User: A phenylalanine sits just ahead of the last strand of my target, a CHAP domain-containing protein from Alphaproteobacteria. How does my 83-residue minibinder meet it?

Target: MPFARRASGIQIYGDANTWWRQADGRYPRSNSPAPGSVLAMRGYNDPGRGHVAVVTEVVSSRVIRVDHANWLNSGEISVNVPIMDVSPANDWSEVRVWHIPGGHWGGRIYRPHGFIHPFTLHAALS

Starting binder: QSIRLTMTKPKGNTIIVTVPLDKPPSRSEFRAMFREARKRAKAAAGGDDDEDFFAEDDSPGSLAGFQMRMLWKFYRRELAKAQ

Predicted starting complex, target first:
Amino acid sequence: MPFARRASGIQIYGDANTWWRQADGRYPRSNSPAPGSVLAMRGYNDPGRGHVAVVTEVVSSRVIRVDHANWLNSGEISVNVPIMDVSPANDWSEVRVWHIPGGHWGGRIYRPHGFIHPFTLHAALS
Amino acid sequence: QSIRLTMTKPKGNTIIVTVPLDKPPSRSEFRAMFREARKRAKAAAGGDDDEDFFAEDDSPGSLAGFQMRMLWKFYRRELAKAQ
Repeated sequence: MPFARRASGIQIYGDANTWWRQADGRYPRSNSPAPGSVLAMRGYNDPGRGHVAVVTEVVSSRVIRVDHANWLNSGEISVNVPIMDVSPANDWSEVRVWHIPGGHWGGRIYRPHGFIHPFTLHAALS
Repeated sequence: QSIRLTMTKPKGNTIIVTVPLDKPPSRSEFRAMFREARKRAKAAAGGDDDEDFFAEDDSPGSLAGFQMRMLWKFYRRELAKAQ
């Protein structure tokens, strides 16, 4: 968790599975990747787990690269890891994560909440 | 009356778009207003290291493309409230 905070500038604390709801009303949330945004993902078949990854590049409509910590449970920082949107609507609701040790797309389909962006928005009559 | 849209980085750089209520722009007109607002914000920042925040590329995958879509969404939501 400290890695994503330092790399993105987003001032959210606590377990990765809490970031999406903590961002509500504080940081813009969307279904669209952008460099510098944080992908917030649900754990695979485990709502008490989650993962956050910092988008470093939008490669195509369906592929991004991210930097993240502890994906392999080793305490390491994995850099420029491809993530592919496999959702039918291209809305980033279903993704596969590149498995670096094996050199192939991972078999699990993860279900992100979406992307958290490091700026705030306000709109009002004036 | 106008709708004032503000997009602010945690460290204080701000883009401001002001849209008159009596003549709502098209999406393309709004994009032009957004581009001008970003130019003004960049000039006011005085050479800040955050060039991505003010980058001219507003393609769908870029930060500027996302900024425009979010500002448009917030504008439409606020316009609906004003009616």

Advisor: That is target F119, surrounded by binder M7, F53, L63 and F66. The binder's first strand pairs with target T120 to S126 through backbone hydrogen bonds, and its second helix covers target L121 and A123. All structures and outcomes here are computed from a model of the interface, not measured. Each trial is compared with the best design so far, the reference.

User: The first trial makes L to K at position 5, T to R at 8, L to I at 21 and F to L at 66. Would it bind better or worse?

Advisor: Worse, by prediction. Binder L5 and T8 originally meet the target strand, loop residue L21 touches target L125, and F66 lies against target S30, H117 and F119. The variant cannot be placed reliably, so no single mutation can be blamed.

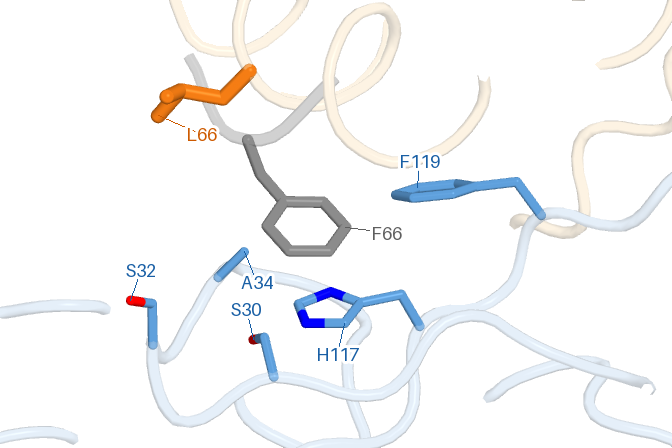
F to L at position 66, with the old side chain gray, the new one orange, and target residues including H117 and F119 blue. The close-ups each come from a single predicted structure, whose polar contacts are dashed; the description keeps to bonds found in a majority of the models.

User: If we make R to E at position 4, do we lose affinity?

Advisor: No, predicted affinity is kept, and the reference stays. Either residue hydrogen-bonds to target A124 backbone to backbone, which may explain why this strand position tolerates a reversed charge.

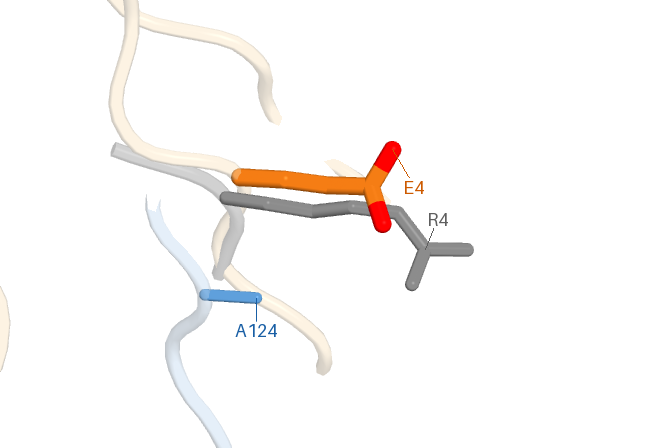
R to E at position 4 beside target A124, with the old binder overlaid on the new pose.

User: Does K to G at position 9, with F to H at 74, outperform the reference?

Advisor: Yes, by a wide predicted margin, and it becomes the reference. Binder position 9 only grazes target P118 and F119, before and after. On the second helix, H74 keeps the contact with target L121 but gives up A123, while binder M70 gains target P28. A smaller, more polar ring may suit this spot, though the trial cannot separate the mutations.

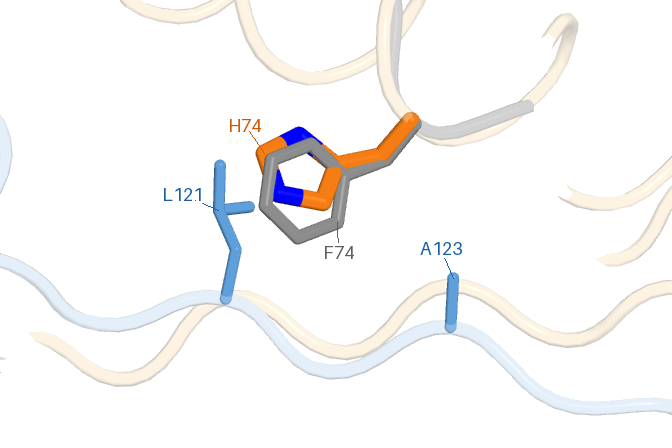
F to H at position 74 near target L121 and A123, with the old binder overlaid on the new pose.

User: Is the binder improved by P to E at position 60?

Advisor: It appears not; modelled binding worsens, so proline stays. Neither residue holds a steady target contact, but binder M70 loses target P28. Proline's rigidity may help shape the loop leading into the second helix.

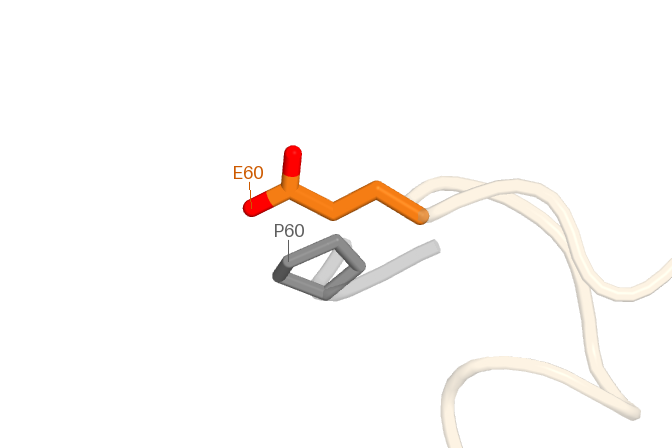
P to E at position 60, with no target residue close enough to draw.

User: Would S to D at position 2, L to F at 21, L to F at 63 and F to R at 66 bind better or worse?

Advisor: Far worse in the prediction, with no dependable pose. In the reference, binder S2 and L21 meet the end of the target strand, while L63 and F66 flank target F119. Putting arginine's charge into that nonpolar cluster is one plausible cause.

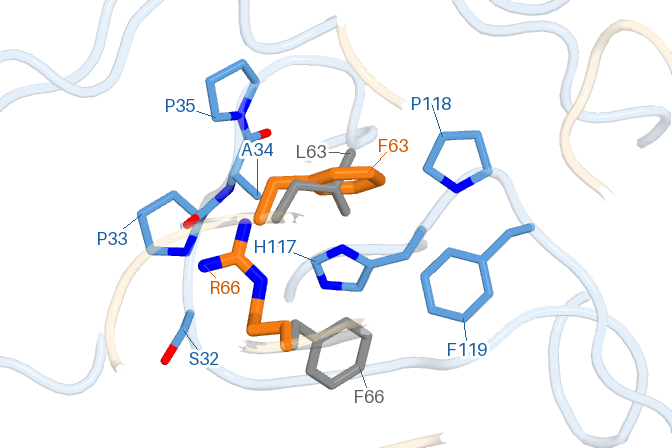
F to R at position 66 and L to F at 63, overlaid on the earlier pose near target A34, H117 and F119.

User: If we make L to A at position 63, do we lose affinity?

Advisor: No, we gain predicted affinity, and A63 is carried forward. Leucine on this helix rests against target A34 and F119, whereas alanine merely brushes A34. Binder M70 and L71 also lose their packing against target L121. These losses do not explain the gain, though a small side chain may let the helix settle more comfortably.

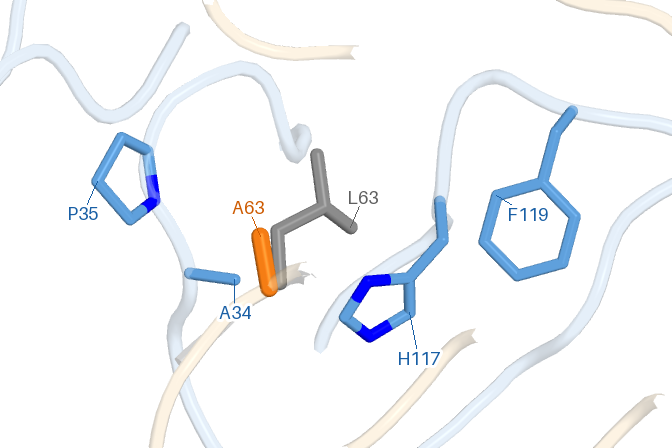
L to A at position 63 near target A34 and F119.

User: Does R to H at position 4 outperform the reference?

Advisor: No, it is predicted to underperform badly. Histidine keeps the backbone bond to target A124 and adds a hydrogen bond to S126. However, the binder shifts, its L5 losing target A123 and its F66 losing target P28. The rearrangement may cost more than the new bond supplies.

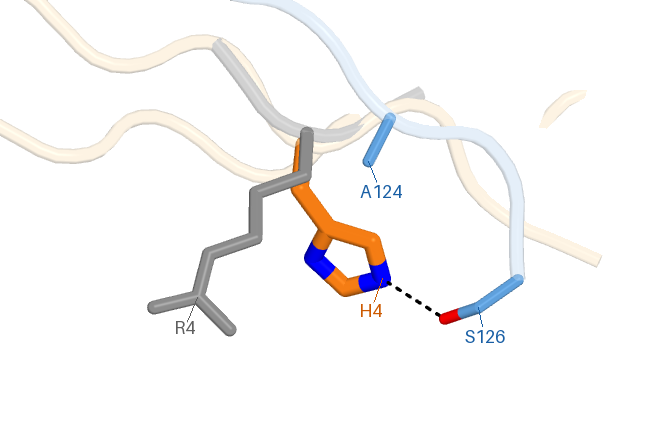
R to H at position 4 beside target A124 and S126, with the old binder overlaid on the new pose.

User: Is the binder improved by M to F at position 7, D to P at 52, G to N at 61 and L to Y at 71?

Advisor: It appears not; computed binding worsens sharply. Binder F7 retains methionine's contacts with target F119 and L121, and Y71 reaches F119, but loop positions 52 and 61 let go of the target. The pose moves, and binder F66 loses target P28, S30 and F119. The added rings may crowd it out.

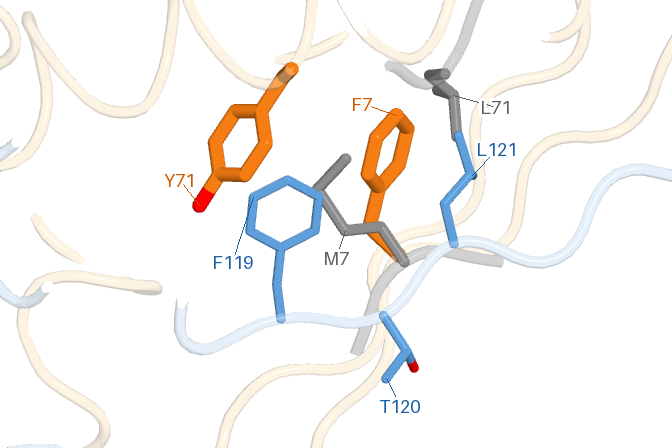
M to F at position 7 and L to Y at 71 near target F119, T120 and L121.

User: Would Q to R at position 67 bind better or worse?

Advisor: Better, by prediction, making this the reference. Both side chains lie against target F119 from the second helix, but the binder repositions. Its P10 moves from target P118 to Y27, its D52 moves from target P35 to G9, and its A63 forms a backbone hydrogen bond with target R6. The benefit probably comes from this new seating.

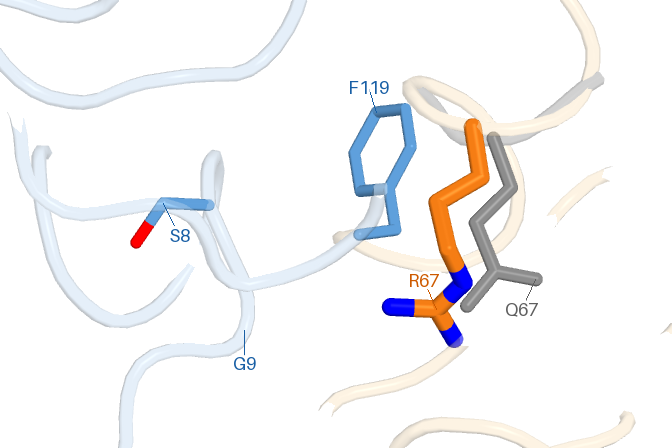
Q to R at position 67 near target S8, G9 and F119, with the old binder overlaid on the new pose.

User: If we make T to L at position 6, S to G at 59, G to S at 65 and K to Q at 73, do we lose affinity?

Advisor: No, expected affinity rises, and all four are carried forward. Binder L6 keeps its strand pairing with target H122 and adds packing against it. On the helix, Q73 hydrogen-bonds to the backbone of target T56, while S65 has no lasting contact. Loop residue G59 skims target R6. Binder P60 also gains a backbone hydrogen bond to R6, and binder R69 a salt bridge with target D67. The credit belongs to the set.

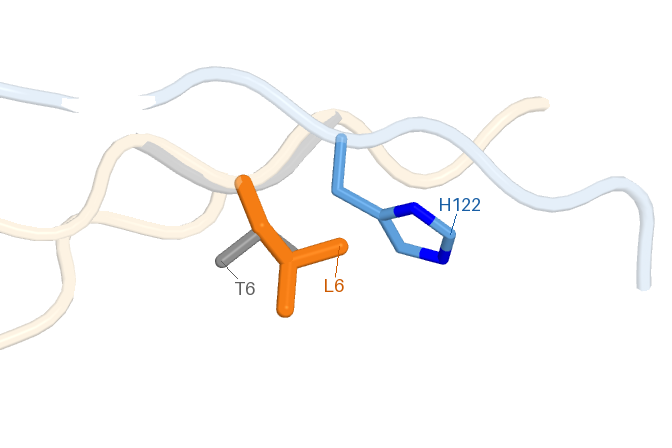
T to L at position 6 beside target H122.

User: Does G to A at position 9, with H to Y at 74, outperform the reference?

Advisor: No, it underperforms in the model. Binder A9 remains at the fringe of the interface. Y74 adds target H122 to its contacts with L121 and A123, but neighbouring Q73 loses its bond to target T56. The larger ring may nudge the helix out of place.

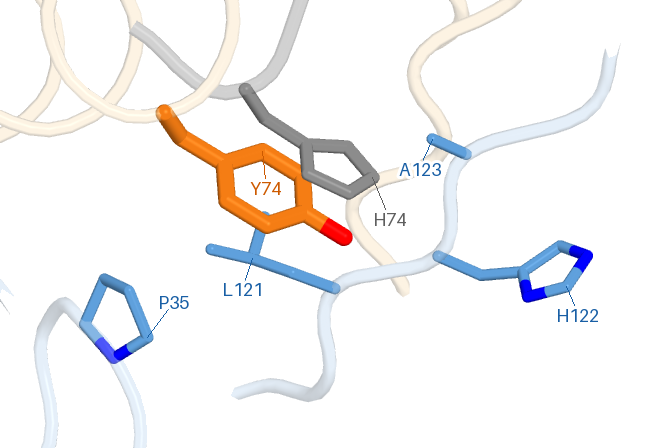
H to Y at position 74 near target L121, H122 and A123.

User: Is the binder improved by R to L at position 67 and H to F at 74?

Advisor: It appears not; predicted binding falls steeply. Binder L67 still touches target F119, and F74 adds target H122, but the pose changes and binder loops lose target Y27, Q11 and the P60 bond to R6. These greasier residues seem to favor a different seating, though their effects cannot be separated.

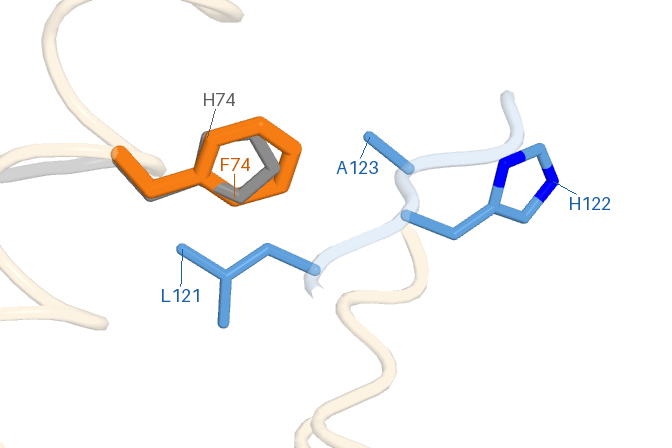
H to F at position 74 near target L121, H122 and A123, with the old binder overlaid on the new pose.

User: Would A to V at position 63, with A to G at 82, bind better or worse?

Advisor: Much worse, as modelled. Valine keeps the backbone bond with target R6 and presses against target R6 and G9, while binder P60 loses its bond to R6. Position 82, near the binder's end, has no stable contact either way. Crowding by branched valine is plausible, but glycine could also weaken the helix.

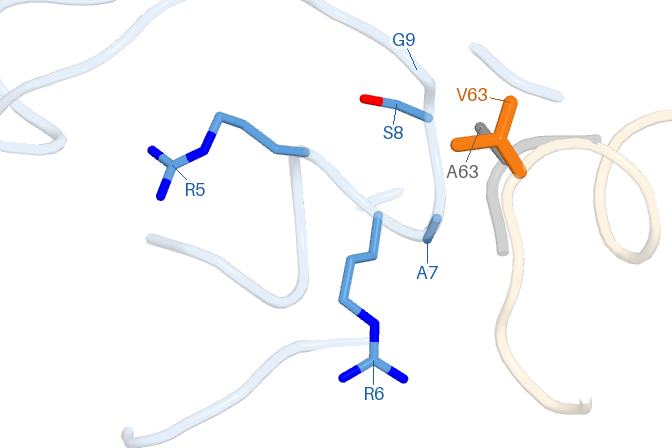
A to V at position 63 beside target R5 through G9.

User: If we make A to L at position 63 alone, do we lose affinity?

Advisor: Yes, predicted affinity falls greatly. Leucine touches target S8 and G9, but binder positions 63 and 60 both lose their hydrogen bonds to target R6. This isolated mutation suggests that bulk here keeps the backbone from approaching the target.

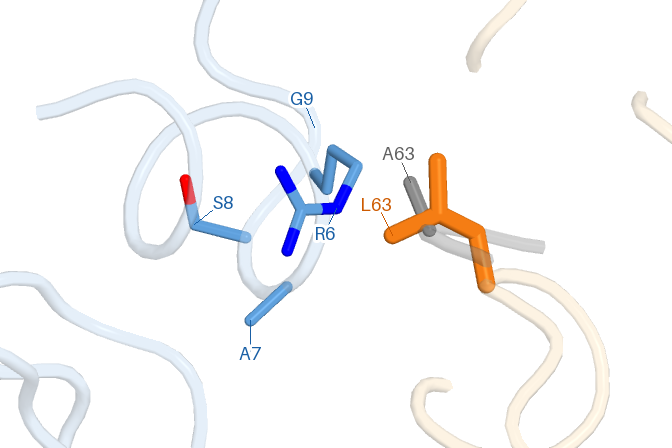
A to L at position 63 beside target R6 through G9.

User: Does G to D at position 9 outperform the reference?

Advisor: No, they are predicted to perform alike, so glycine stays. Aspartate also makes only glancing contact with target P118 and F119. That tolerance hints that position 74 mattered more in the trials that changed both.

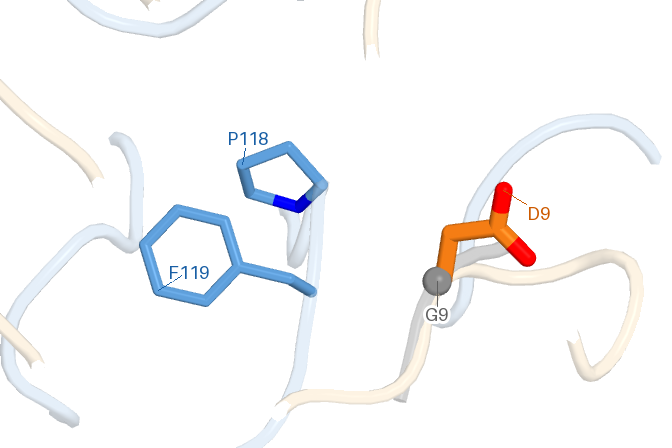
G to D at position 9 near target P118 and F119.

User: Is the binder improved by S to T at position 2 and G to D at 59?

Advisor: It appears not; computed binding is about the same, and the reference stands. Binder T2 adds a hydrogen bond to target S126, and D59 forms a salt bridge with target R6. Meanwhile, binder P60 loses its bond to R6 and binder R69 its bridge to target D67, so gains and losses may cancel.

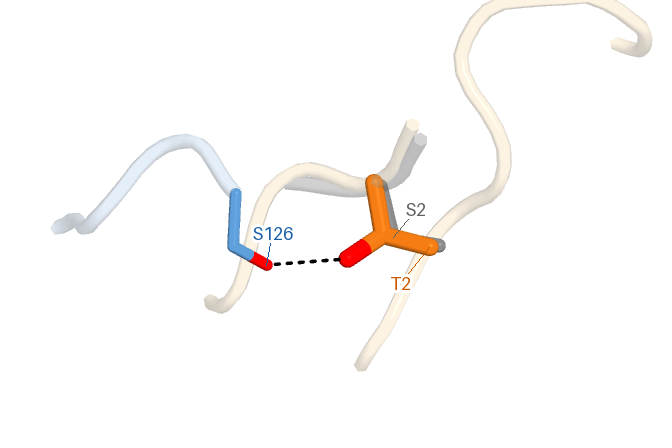
S to T at position 2 beside target S126.

User: Which design is best overall?

Advisor: The one from the tenth trial, predicted to bind far better than the start. Its mutations give it L6, G9, G59, A63, S65, R67, Q73 and H74.

Final binder: QSIRLLMTGPKGNTIIVTVPLDKPPSRSEFRAMFREARKRAKAAAGGDDDEDFFAEDDGPGSAASFRMRMLWQHYRRELAKAQ

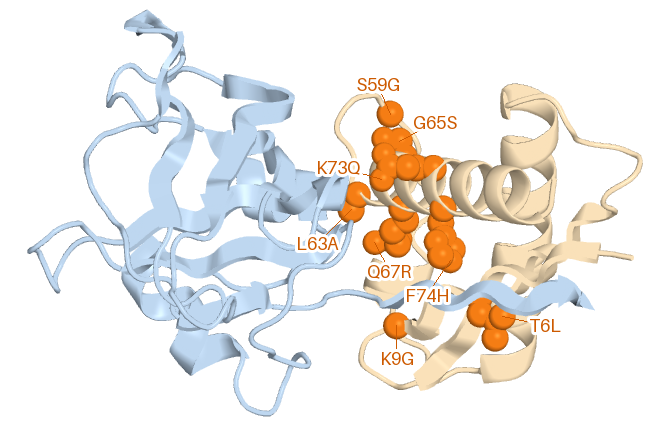
The final complex, with the target pale blue, the binder pale orange, and side chains that differ from the start as orange spheres.

User: What does this target want from a binder?

Advisor: The predictions favor a strand that pairs with target T120 to S126 through the backbone of binder positions 2, 4, 6 and 8, with nonpolar M7, F66 and M70 gathered around target F119. Single mutations support arginine at binder position 67 and a small alanine at 63, where the backbone approaches target R6. Proline is preferred to glutamate at 60. Combined mutations support, less directly, binder L6 against target H122, Q73 bonding to target T56, and H74 against target L121 and A123.

The predictions disfavor bulk at binder position 63 and histidine at 4, along with combinations that replace F66 or put a larger ring at 74. They also caution against adding a local contact at the expense of the existing hydrogen bonds to target R6 and T56.